# Mutating an antibody Fv against a DUF4258 domain-containing protein

The target was a DUF4258 domain-containing protein from Ectothiorhodospiraceae.

Target sequence: MTKDGIGHPLGRGDATRLIHELARNADVTRIFSGHARQRMVERQVHADWVDQVLREGHVDQVRQENGSWRYRVVHVDPWGRTAVVTAIPDPLHLVIVTVTRSE

Starting Fv, numbered sequentially along each chain: VH: QVQLVESGGGVVQPGRSLRLSCAASGFTSSNGTMHWVRQAPGKGLEWVAVILYDGELKYYTDSVKGRFTISRDNSKNTLYLQMNTLRAEDTAVYYCARPYDSDKDDTYLGLDVWGKGTTVTVSS VL: DIQMTQSPSSLSASVGDRVTITCRASQSVFFFLNWYQQKPGKAPKLLIYAASTLQSGVPSRFSGSGSGTDFTLTISSLQPEDFATYYCQQNFMYPRTFGGGTKVEIK

Here is the predicted structure of the unmutated complex.
Amino acid sequence: MTKDGIGHPLGRGDATRLIHELARNADVTRIFSGHARQRMVERQVHADWVDQVLREGHVDQVRQENGSWRYRVVHVDPWGRTAVVTAIPDPLHLVIVTVTRSE
Amino acid sequence: QVQLVESGGGVVQPGRSLRLSCAASGFTSSNGTMHWVRQAPGKGLEWVAVILYDGELKYYTDSVKGRFTISRDNSKNTLYLQMNTLRAEDTAVYYCARPYDSDKDDTYLGLDVWGKGTTVTVSS
Amino acid sequence: DIQMTQSPSSLSASVGDRVTITCRASQSVFFFLNWYQQKPGKAPKLLIYAASTLQSGVPSRFSGSGSGTDFTLTISSLQPEDFATYYCQQNFMYPRTFGGGTKVEIK
């Protein structure tokens, strides 16, 4: 029997709303990829900015890479624009695939 | 002005095959997801299958997996359901359905465009 | 698979009554919950999507509420054209699943 999962892809609006809910849920584990952690160090992206993006940003891009659907969440603050690429493998995990920042 | 029209239903013996078609017209985009939903006589609705706009991703309810194949031909705006090894419990009205508008690809919606259905009867 | 349990399975109501139908999911579907109306011999008609968003062209007497596992469809003042069967459906996970339906009858 094939076990199916979350009905990816989500539309940008639905993905935005779901990610906001996941970011506010204490039972959801955030998983930072090695690439994301490296980019945060290189670009001096603070963890508070990533949290703000997940809670208050909006999805502006939905892409499939390597059989996985990715949702890019964007937030603008007074110092710049932060983008966080996410994946949602199941309702209890939010994967941070990469982070970019521009000022 | 949007329309879905199913065809290919009929009466068949158990173990036989049928191919259903669903012709789509009037949509501004041919790339929406498309679904089959069935309803046995006197029963509720049962979701059967979906094909995504890329034509590669397909999902099925467990009772039809391995027997039914969903496919689409975007050049003809037509959805198909190949139903092999039919059983009495496959007897139903089969509907095709999809979201109305490609502008709503940014927000996944329920199935707001439905055909009138085509009847499949599997009996000895 | 996510089971959708709908109650009641049927009800009798008079024109003008407030009608409430409930739907419970076996696990969270967040806001990914739709409501459909079906009249005999007709295809289903989408009423509400995303738990509470009214589909275009649907009268404002219909409303949806809830999130997670518990959802409600309300008809604030039942009209003669509202006698039908109502289905909830989750569209969070595959396979998509419908509730068993609620038949609303005149009485």
């Amino acid at each position: 029997m094939t076990k199916d999962g979350i009905g990816h892809p989500l539309g940008r609006g639905d993905a935005t709303r779901l990610i906001h809910e996941l970011a506010r849920n204490a039972d959801v584990t955030r998983i930072f990829s090695g690439h994301a952690r490296q980019r945060m160090v290189e670009r001096q992206v603070h963890a508070d900015w990533v949290d703000q993006v997940l809670r208050e940003g909006h999805v502006d891009q939905v892409r499939q890479e390597n059989g996985s659907w990715r949702y890019r969440v964007v937030h603008v603050d007074p110092w710049g624009r932060t983008a966080v690429v996410t994946a949602i493998p199941d309702p209890l995990h939010l994967v941070i695939v990469t982070v970019t920042r521009s000022e | 002005q949007v329309q879905l029209v199913e065809s290919g239903g009929g009466v068949v013996q158990p173990g036989r095959s049928l191919r259903l078609s669903c012709a789509a017209s009037g949509f501004t985009s041919s790339n929406g997801t498309m679904h089959w939903v069935r309803q046995a006589p006197g029963k509720g609705l049962e979701w059967v299958a979906v094909i995504l706009y890329d034509g590669e991703l397909k999902y099925y309810t467990d009772s039809v997996k391995g027997r039914f194949t969903i496919s689409r031909d975007n050049s003809k705006n037509t959805l198909y359901l190949q139903m092999n090894t039919l059983r009495a419990e496959d007897t139903a009205v089969y509907y095709c359905a999809r979201p109305y508008d490609s502008d709503k690809d940014d927000t996944y919606l329920g199935l707001d465009v439905w055909g009138k259905g085509t009847t499949v009867t599997v009996s000895s | 698979d996510i089971q959708m349990t709908q109650s009641p399975s049927s009800l009798s109501a008079s024109v003008g009554d407030r009608v409430t139908i409930t739907c419970r999911a076996s696990q969270s579907v967040f806001f990914f919950l739709n409501w459909y109306q079906q009249k005999p011999g007709k295809a289903p008609k989408l009423l509400i999507y995303a738990a509470s968003t009214l589909q275009s062209g649907v009268p404002s007497r219909f409303s949806g509420s809830g999130s997670g596992t518990d959802f409600t469809l309300t008809i604030s003042s039942l009209q003669p054209e509202d006698f039908a069967t109502y289905y909830c459906q989750q569209n969070f996970m595959y396979p998509r699943t419908f509730g068993g339906g609620t038949k609303v009858e005149i009485k």

All structures and effects on binding were computed, not measured.

## 1. Light F31R

Light Phe31, in CDR-L1, lay against the target's helical residues Asp14, Arg17, Leu18 and Glu21. Against the starting design, the F31R variant lost heavily on predicted affinity. No reliable pose emerged. Despite the nearby acids, arginine probably could not replace the ring's nonpolar contact with target Leu18.

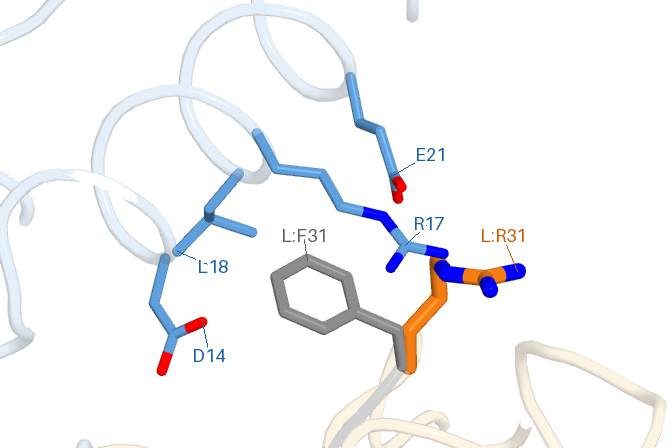
Light F31R overlaid on the earlier pose, with the old side chain gray, the new one orange, and target Asp14, Arg17, Leu18 and Glu21 blue. Only one of the repeated predictions is pictured each time, with dashes for its possible hydrogen bonds; only those that persist from model to model count as bonds in the text.

## 2. Heavy Y59E and light F31Q/Y94M

Heavy Tyr59 grazed target Asp4, and light Phe31 covered the helix. Light Tyr94 met target Gly7 and made a backbone hydrogen bond with Gly5. Relative to the working design, predicted affinity was sharply lowered. The complex could not be modelled with confidence. Losing light Phe31 again may have sufficed, though it was not isolated here.

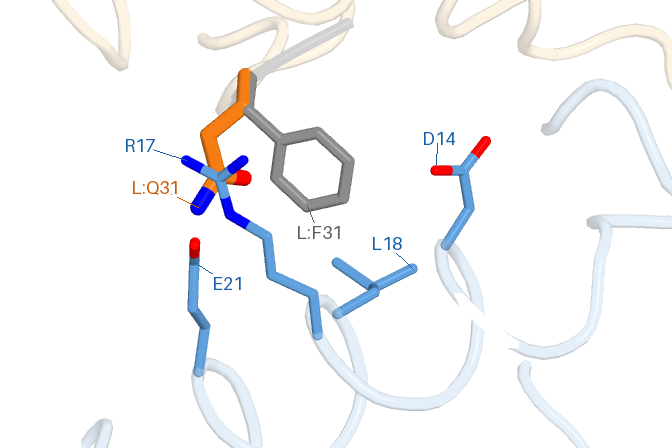
Light F31Q overlaid on the earlier pose beside target Asp14, Arg17, Leu18 and Glu21.

## 3. Heavy Y108S

Heavy Tyr108, in CDR-H3, only brushed target Gly11 and Asp14. Introduced into this binder, Y108S was a predicted improvement for binding, and it was carried forward. The serine hydrogen-bonded to target Asp14, and light Pro95 gained contact with target Asp4. A short side chain probably placed its hydroxyl better for the carboxylate.

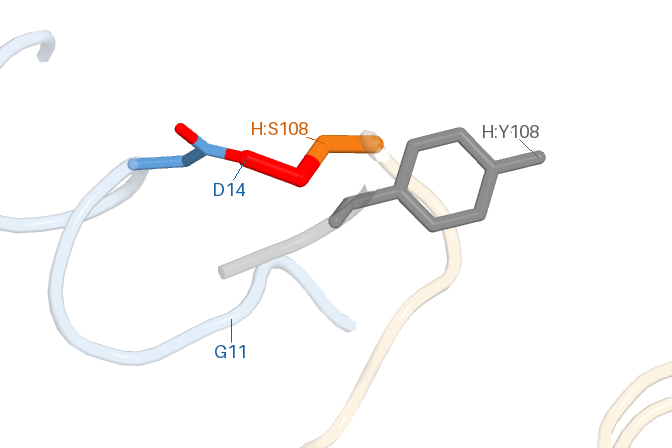
Heavy Y108S with target Gly11 and Asp14.

## 4. Heavy D105E and light F92D/R96Y

Heavy Asp105 and light Arg96 skimmed target Gly11 and Gly7, respectively. Light Phe92, in CDR-L3, contacted target Ile6, Leu18 and Pro91, with a backbone hydrogen bond to Gly7. The variant was expected to bind far more weakly than the working design. Its placement was uncertain, but a carboxylate at light 92 would plausibly suit those nonpolar neighbors poorly.

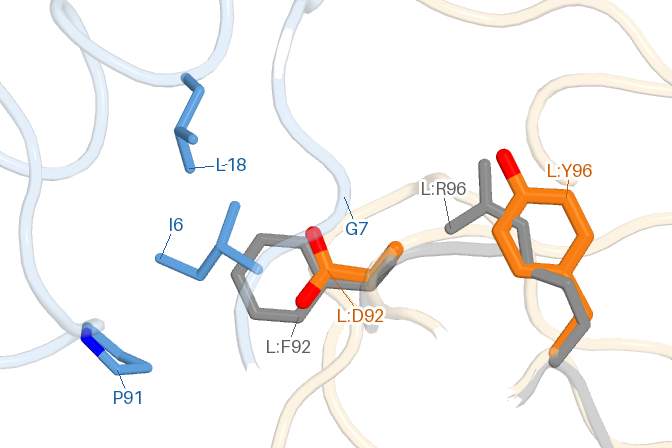
Light F92D/R96Y overlaid on the earlier pose near target Ile6, Gly7, Leu18 and Pro91.

## 5. Heavy T107L/S108D and light F92L

Heavy Thr107 lightly touched target Pro9 and Leu10, heavy Ser108 bonded to Asp14, and light Phe92 occupied the nonpolar patch. Against the working design, this variant lost by a wide margin on predicted affinity.

Heavy Leu107 met target Gly13 and Asp14. Light Leu92 kept target Ile6 and the backbone bond but no longer reached Leu18 or Pro91. Heavy Asp108 made a backbone hydrogen bond to target Asp14 while bringing like charges together. That repulsion was a plausible cause, although not tested alone.

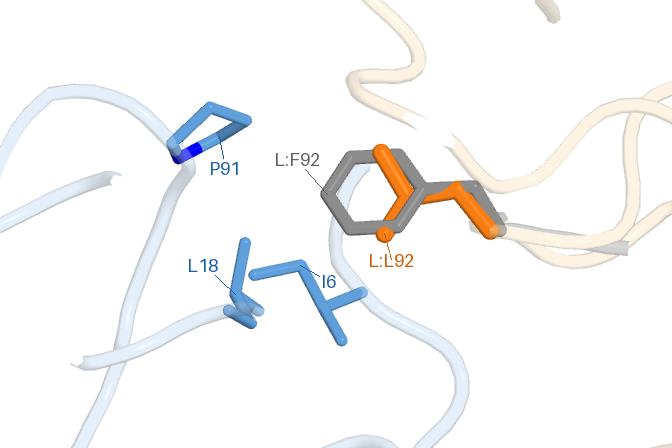
Light F92L with target Ile6, Leu18 and Pro91.

## 6. Light F92M

This mutation replaced only the ring lying against target Ile6, Leu18 and Pro91. Computed affinity fell far below that of the working design. No dependable pose remained to explain the loss. Since methionine is also nonpolar, side-chain shape probably mattered here.

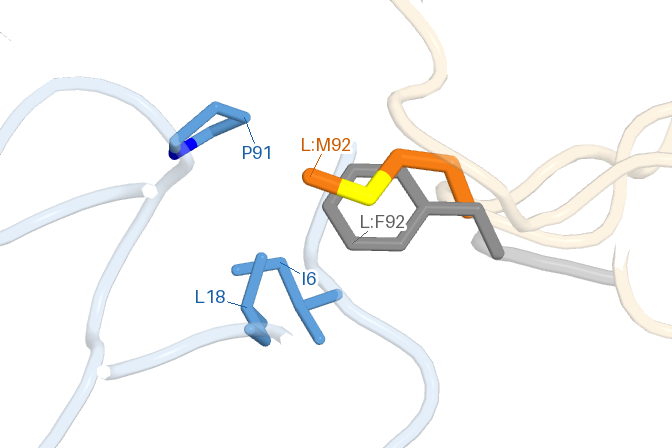
Light F92M near target Ile6, Leu18 and Pro91.

## 7. Light N91R/F92L/Y94I

Light Asn91 had no stable target contact, while light Phe92 and Tyr94 held the target's Gly5–Gly7 stretch through backbone bonds. Together, the mutations were a predicted improvement for binding, and all were carried forward.

Light Arg91 formed a salt bridge with target Asp14, and light Leu92 and Ile94 preserved the backbone bonds. Heavy Tyr59 gained a hydrogen bond to the target's His8 backbone, and light Phe31 and Phe32 gained contact with target Glu21 and Leu18, respectively. Light Pro95 left target Asp4. Those surrounding shifts had also occurred in step 5, which made the salt bridge a likelier, though unproven, source of the gain.

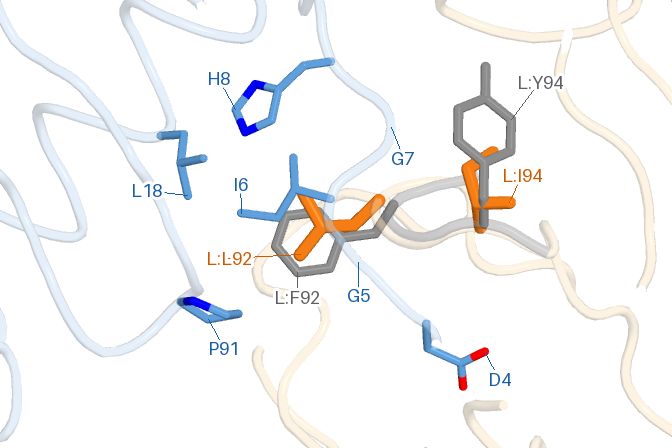
Light F92L/Y94I along target Asp4 to His8, with Leu18 and Pro91.

## 8. Heavy G32Y/K104D/T107L

Heavy Gly32 and Lys104 made no lasting target contact, and heavy Thr107 grazed target Gly11 and Asp14. The variant was expected to bind more weakly than the working design. Heavy Tyr32 stayed clear of the target, heavy Asp104 brushed Arg12, and heavy Leu107 and Leu52 met Gly13 and Pro9, respectively. These contacts did not explain the decline.

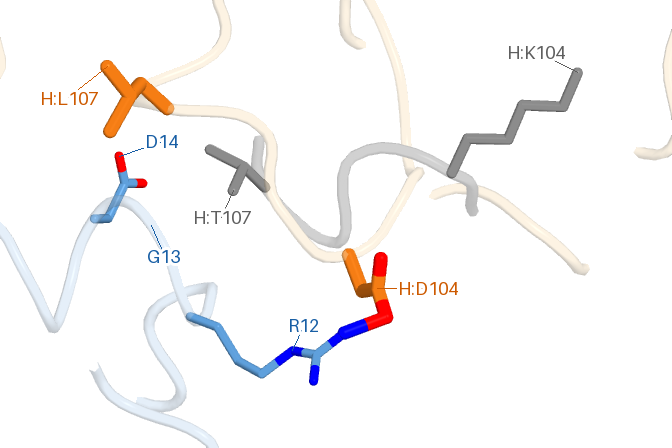
Heavy T107L/K104D with target Arg12, Gly13 and Asp14, the old binder overlaid on the new pose.

## 9. Light F30L/R91I/L92R

Light Phe30 rested on target Leu18, Leu22 and Pro91, light Arg91 paired with Asp14, and light Leu92 met Ile6 and Gly7. Against the working design, the variant lost badly on predicted affinity. It yielded no trustworthy pose. Removing the ring, breaking the salt bridge or placing a charge beside target Ile6 could each have contributed.

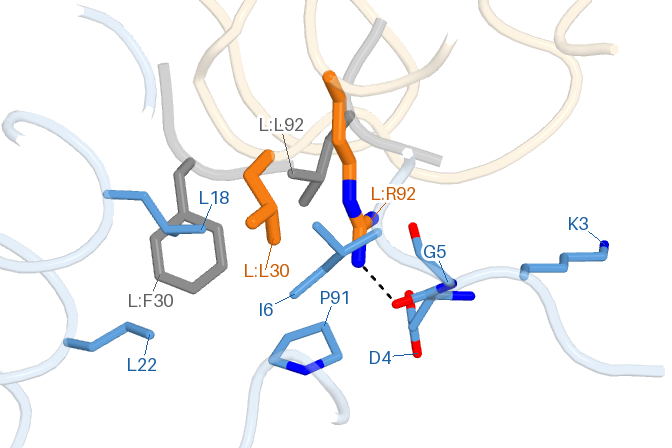
Light L92R/F30L near target Ile6, Leu18, Leu22 and Pro91.

## 10. Heavy E56S/L57V/S102D

Heavy Leu57, in CDR-H2, touched target Pro9, whereas heavy Glu56 and Ser102 had no steady partners. Predicted affinity was raised relative to the working design, and all three mutations were kept.

Heavy Val57 contacted target Trp69 as well as Pro9. Heavy Leu52 also met target Pro9, and heavy Tyr59 settled against His8. Heavy Ser56 and Asp102 remained unengaged. The compact valine may have let CDR-H2 sit closer, but its share of the gain was not isolated.

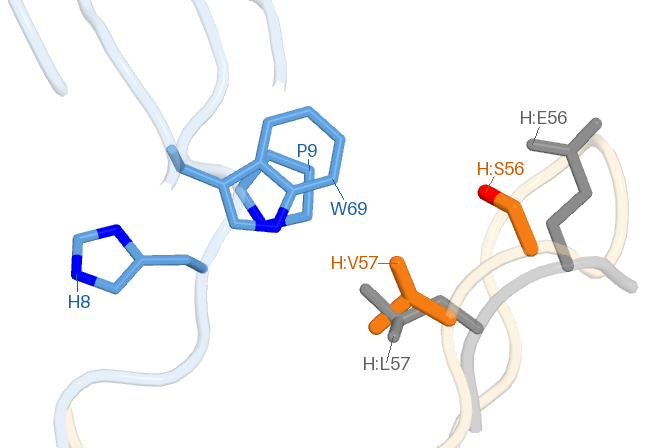
Heavy L57V/E56S with target His8, Pro9 and Trp69.

## 11. Heavy Y59N/D106H and light I94K

Heavy Tyr59 lay along target Gly7 and His8 and bonded to the His8 backbone. Heavy Asp106 skimmed target Gly13, and light Ile94 engaged Gly5 and Gly7. The combination was a predicted setback for binding.

Light Lys94 retained its predecessor's contacts, heavy His106 grazed target Gly11 and Asp14, and heavy Thr107 met Gly13. Heavy Asn59, probably too short, lost its hold on the target and was the likeliest cause.

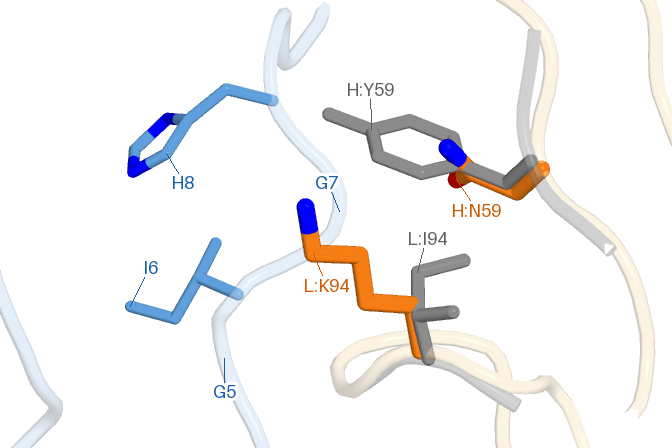
Light I94K and heavy Y59N beside target Gly5, Ile6, Gly7 and His8.

## 12. Heavy D101N/K104D and light M93F

Heavy Asp101 had no steady partner, heavy Lys104 brushed target Arg12, and light Met93 contacted Gly5 and Ile6. The variant was expected to bind on par with the working design and was not adopted. Light Phe93 additionally reached target Asp4 and Pro91, while the heavy contacts were unchanged. The wider coverage apparently added little in this combination.

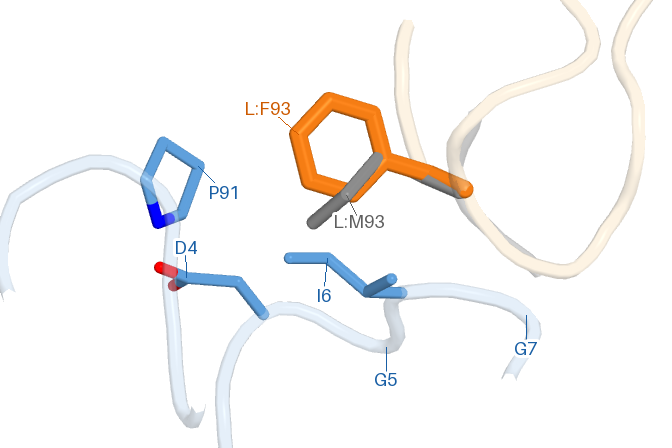
Light M93F with target Asp4 to Gly7 and Pro91.

## 13. Heavy Y100K

Heavy Tyr100, in CDR-H3, made no persistent contact with the target. The Y100K variant tied with the working design on predicted affinity and was set aside. Lysine found no partner either, which probably explained the tolerance.

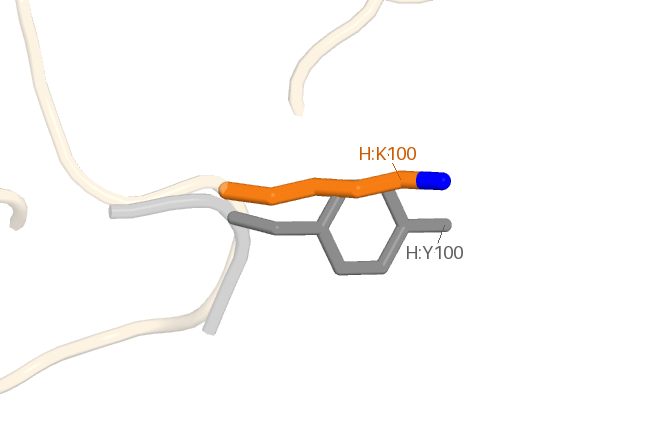
Heavy Y100K, with no target residue near enough to be drawn.

## 14. Heavy Y59H/D106E and light F31Y

Heavy Tyr59 held target Gly7 and His8, heavy Asp106 grazed Gly13, and light Phe31 spanned Asp14, Arg17, Leu18 and Glu21. Computed affinity was greatly lowered relative to the working design.

Heavy His59 kept only the hydrogen bond to the target's His8 backbone, and heavy Glu106 had no stable contact. Light Tyr31 retained target Arg17 and Glu21 but lost Asp14 and Leu18, while light Phe32 lost Leu10. The added hydroxyl may have displaced CDR-L1, though the heavy mutations could share responsibility.

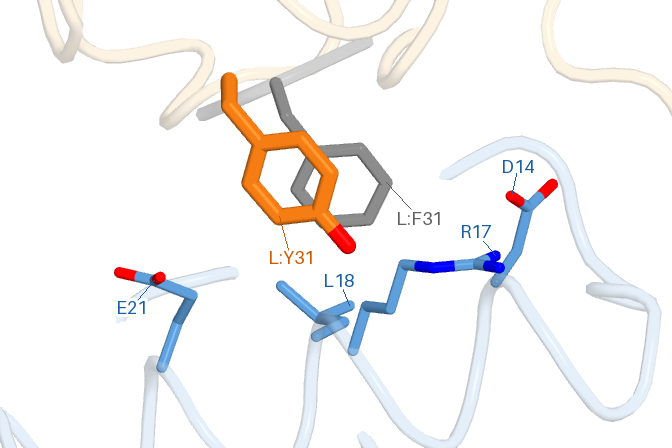
Light F31Y with target Asp14, Arg17, Leu18 and Glu21.

## 15. Heavy L109R

Heavy Leu109, in CDR-H3, had no steady target contact. Introduced into this binder, L109R was a neutral change for predicted binding and was not retained. The arginine did not engage target Asp14, suggesting that a positive charge needed the right placement to help.

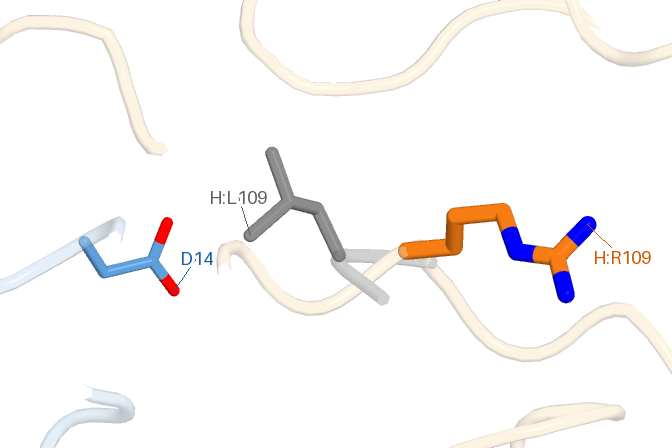
Heavy L109R and target Asp14.

## 16. Heavy L109Y and light F32D/L92I

Heavy Leu109 was unengaged, light Phe32 covered target Leu10, Asp14 and Leu18, and light Leu92 met Ile6 and Gly7. The variant was expected to bind much more weakly than the working design. No credible pose was obtained. Light Asp32 was the leading suspect, since it would put a negative charge among leucines and near target Asp14.

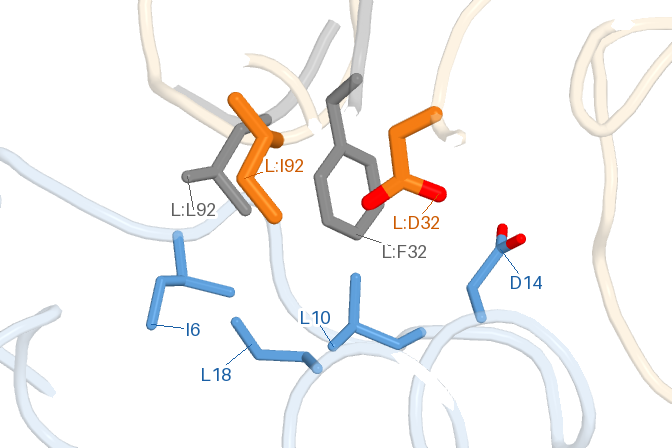
Light L92I/F32D near target Ile6, Leu10, Asp14 and Leu18.

## 17. Heavy V57A/L109W and light L92A

Heavy Val57 touched target Pro9 and Trp69, heavy Leu109 lacked a partner, and light Leu92 lay against Ile6. Against the working design, the variant lost heavily on predicted affinity. Its pose was unresolved. The alanines probably stripped away useful nonpolar contact, although an effect of the bulky tryptophan could not be excluded.

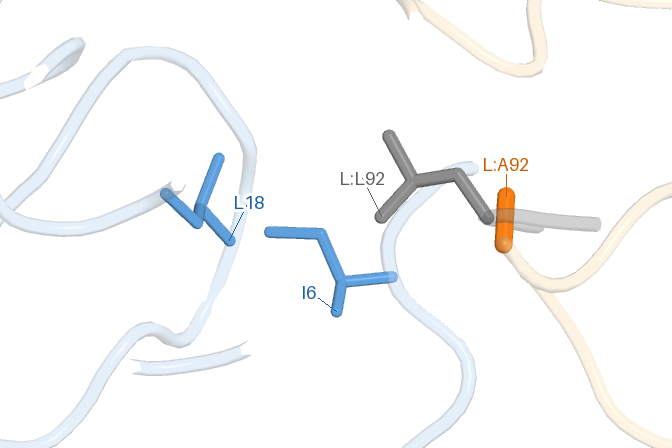
Light L92A near target Ile6 and Leu18.

## 18. Heavy L109P

The same unengaged heavy Leu109 was replaced by proline. Predicted affinity was neither appreciably raised nor lowered, and the working design stood. Proline made no lasting contact either, consistent with a position that contributed little directly.

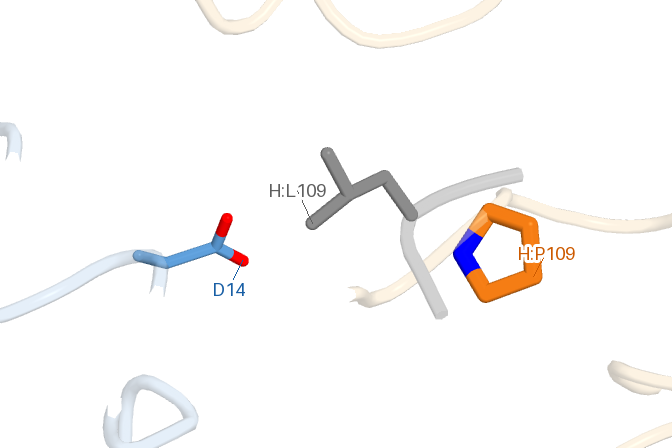
Heavy L109P and target Asp14.

## The final design and the target's preferences

The best design came from step 10 and carried heavy E56S/L57V/S102D/Y108S and light N91R/F92L/Y94I. Its interface was modelled confidently, and its predicted binding was far stronger than that of the starting design.

Final sequence: VH: QVQLVESGGGVVQPGRSLRLSCAASGFTSSNGTMHWVRQAPGKGLEWVAVILYDGSVKYYTDSVKGRFTISRDNSKNTLYLQMNTLRAEDTAVYYCARPYDDDKDDTSLGLDVWGKGTTVTVSS VL: DIQMTQSPSSLSASVGDRVTITCRASQSVFFFLNWYQQKPGKAPKLLIYAASTLQSGVPSRFSGSGSGTDFTLTISSLQPEDFATYYCQQRLMIPRTFGGGTKVEIK

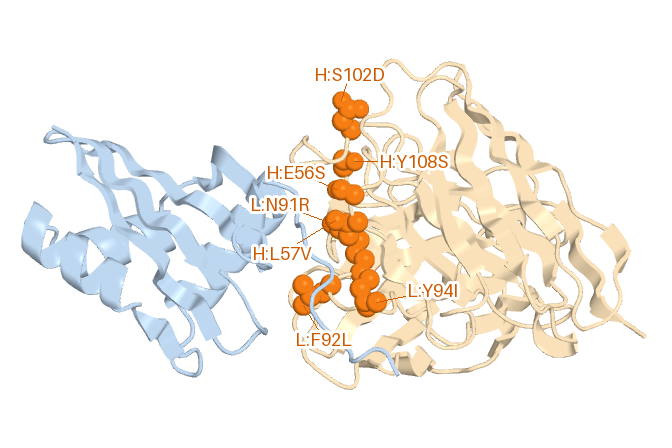
The final complex, with the target pale blue, the binder pale orange and side chains that differ from the start as orange spheres.

On the target helix, the predictions favored phenylalanines at light 30, 31 and 32, all meeting target Leu18. Only light 31 was tested alone, but every variant replacing one of these rings fared far worse. Near target Asp14, they favored arginine at light 91 and serine at heavy 108, although the serine's hydrogen bond was not evident in the final model.

Along the target's Gly5–Pro9 loop, the favored designs kept backbone bonds from light 92 and 94, with leucine or phenylalanine at light 92 and a nonpolar residue at light 93. Heavy Tyr59 suited target His8, and heavy Leu52 and Val57 suited Pro9, with the valine also reaching Trp69. Heavy 100 and 109 tolerated single mutations without gain.

The predictions argued against acidic side chains beside target Asp14, charges in the nonpolar patch around Ile6 and Leu18, methionine at light 92, and trimming the contacting side chains at heavy 57, heavy 59 or light 92 to alanine or asparagine. Apart from the methionine, these cautions rested largely on combined mutations.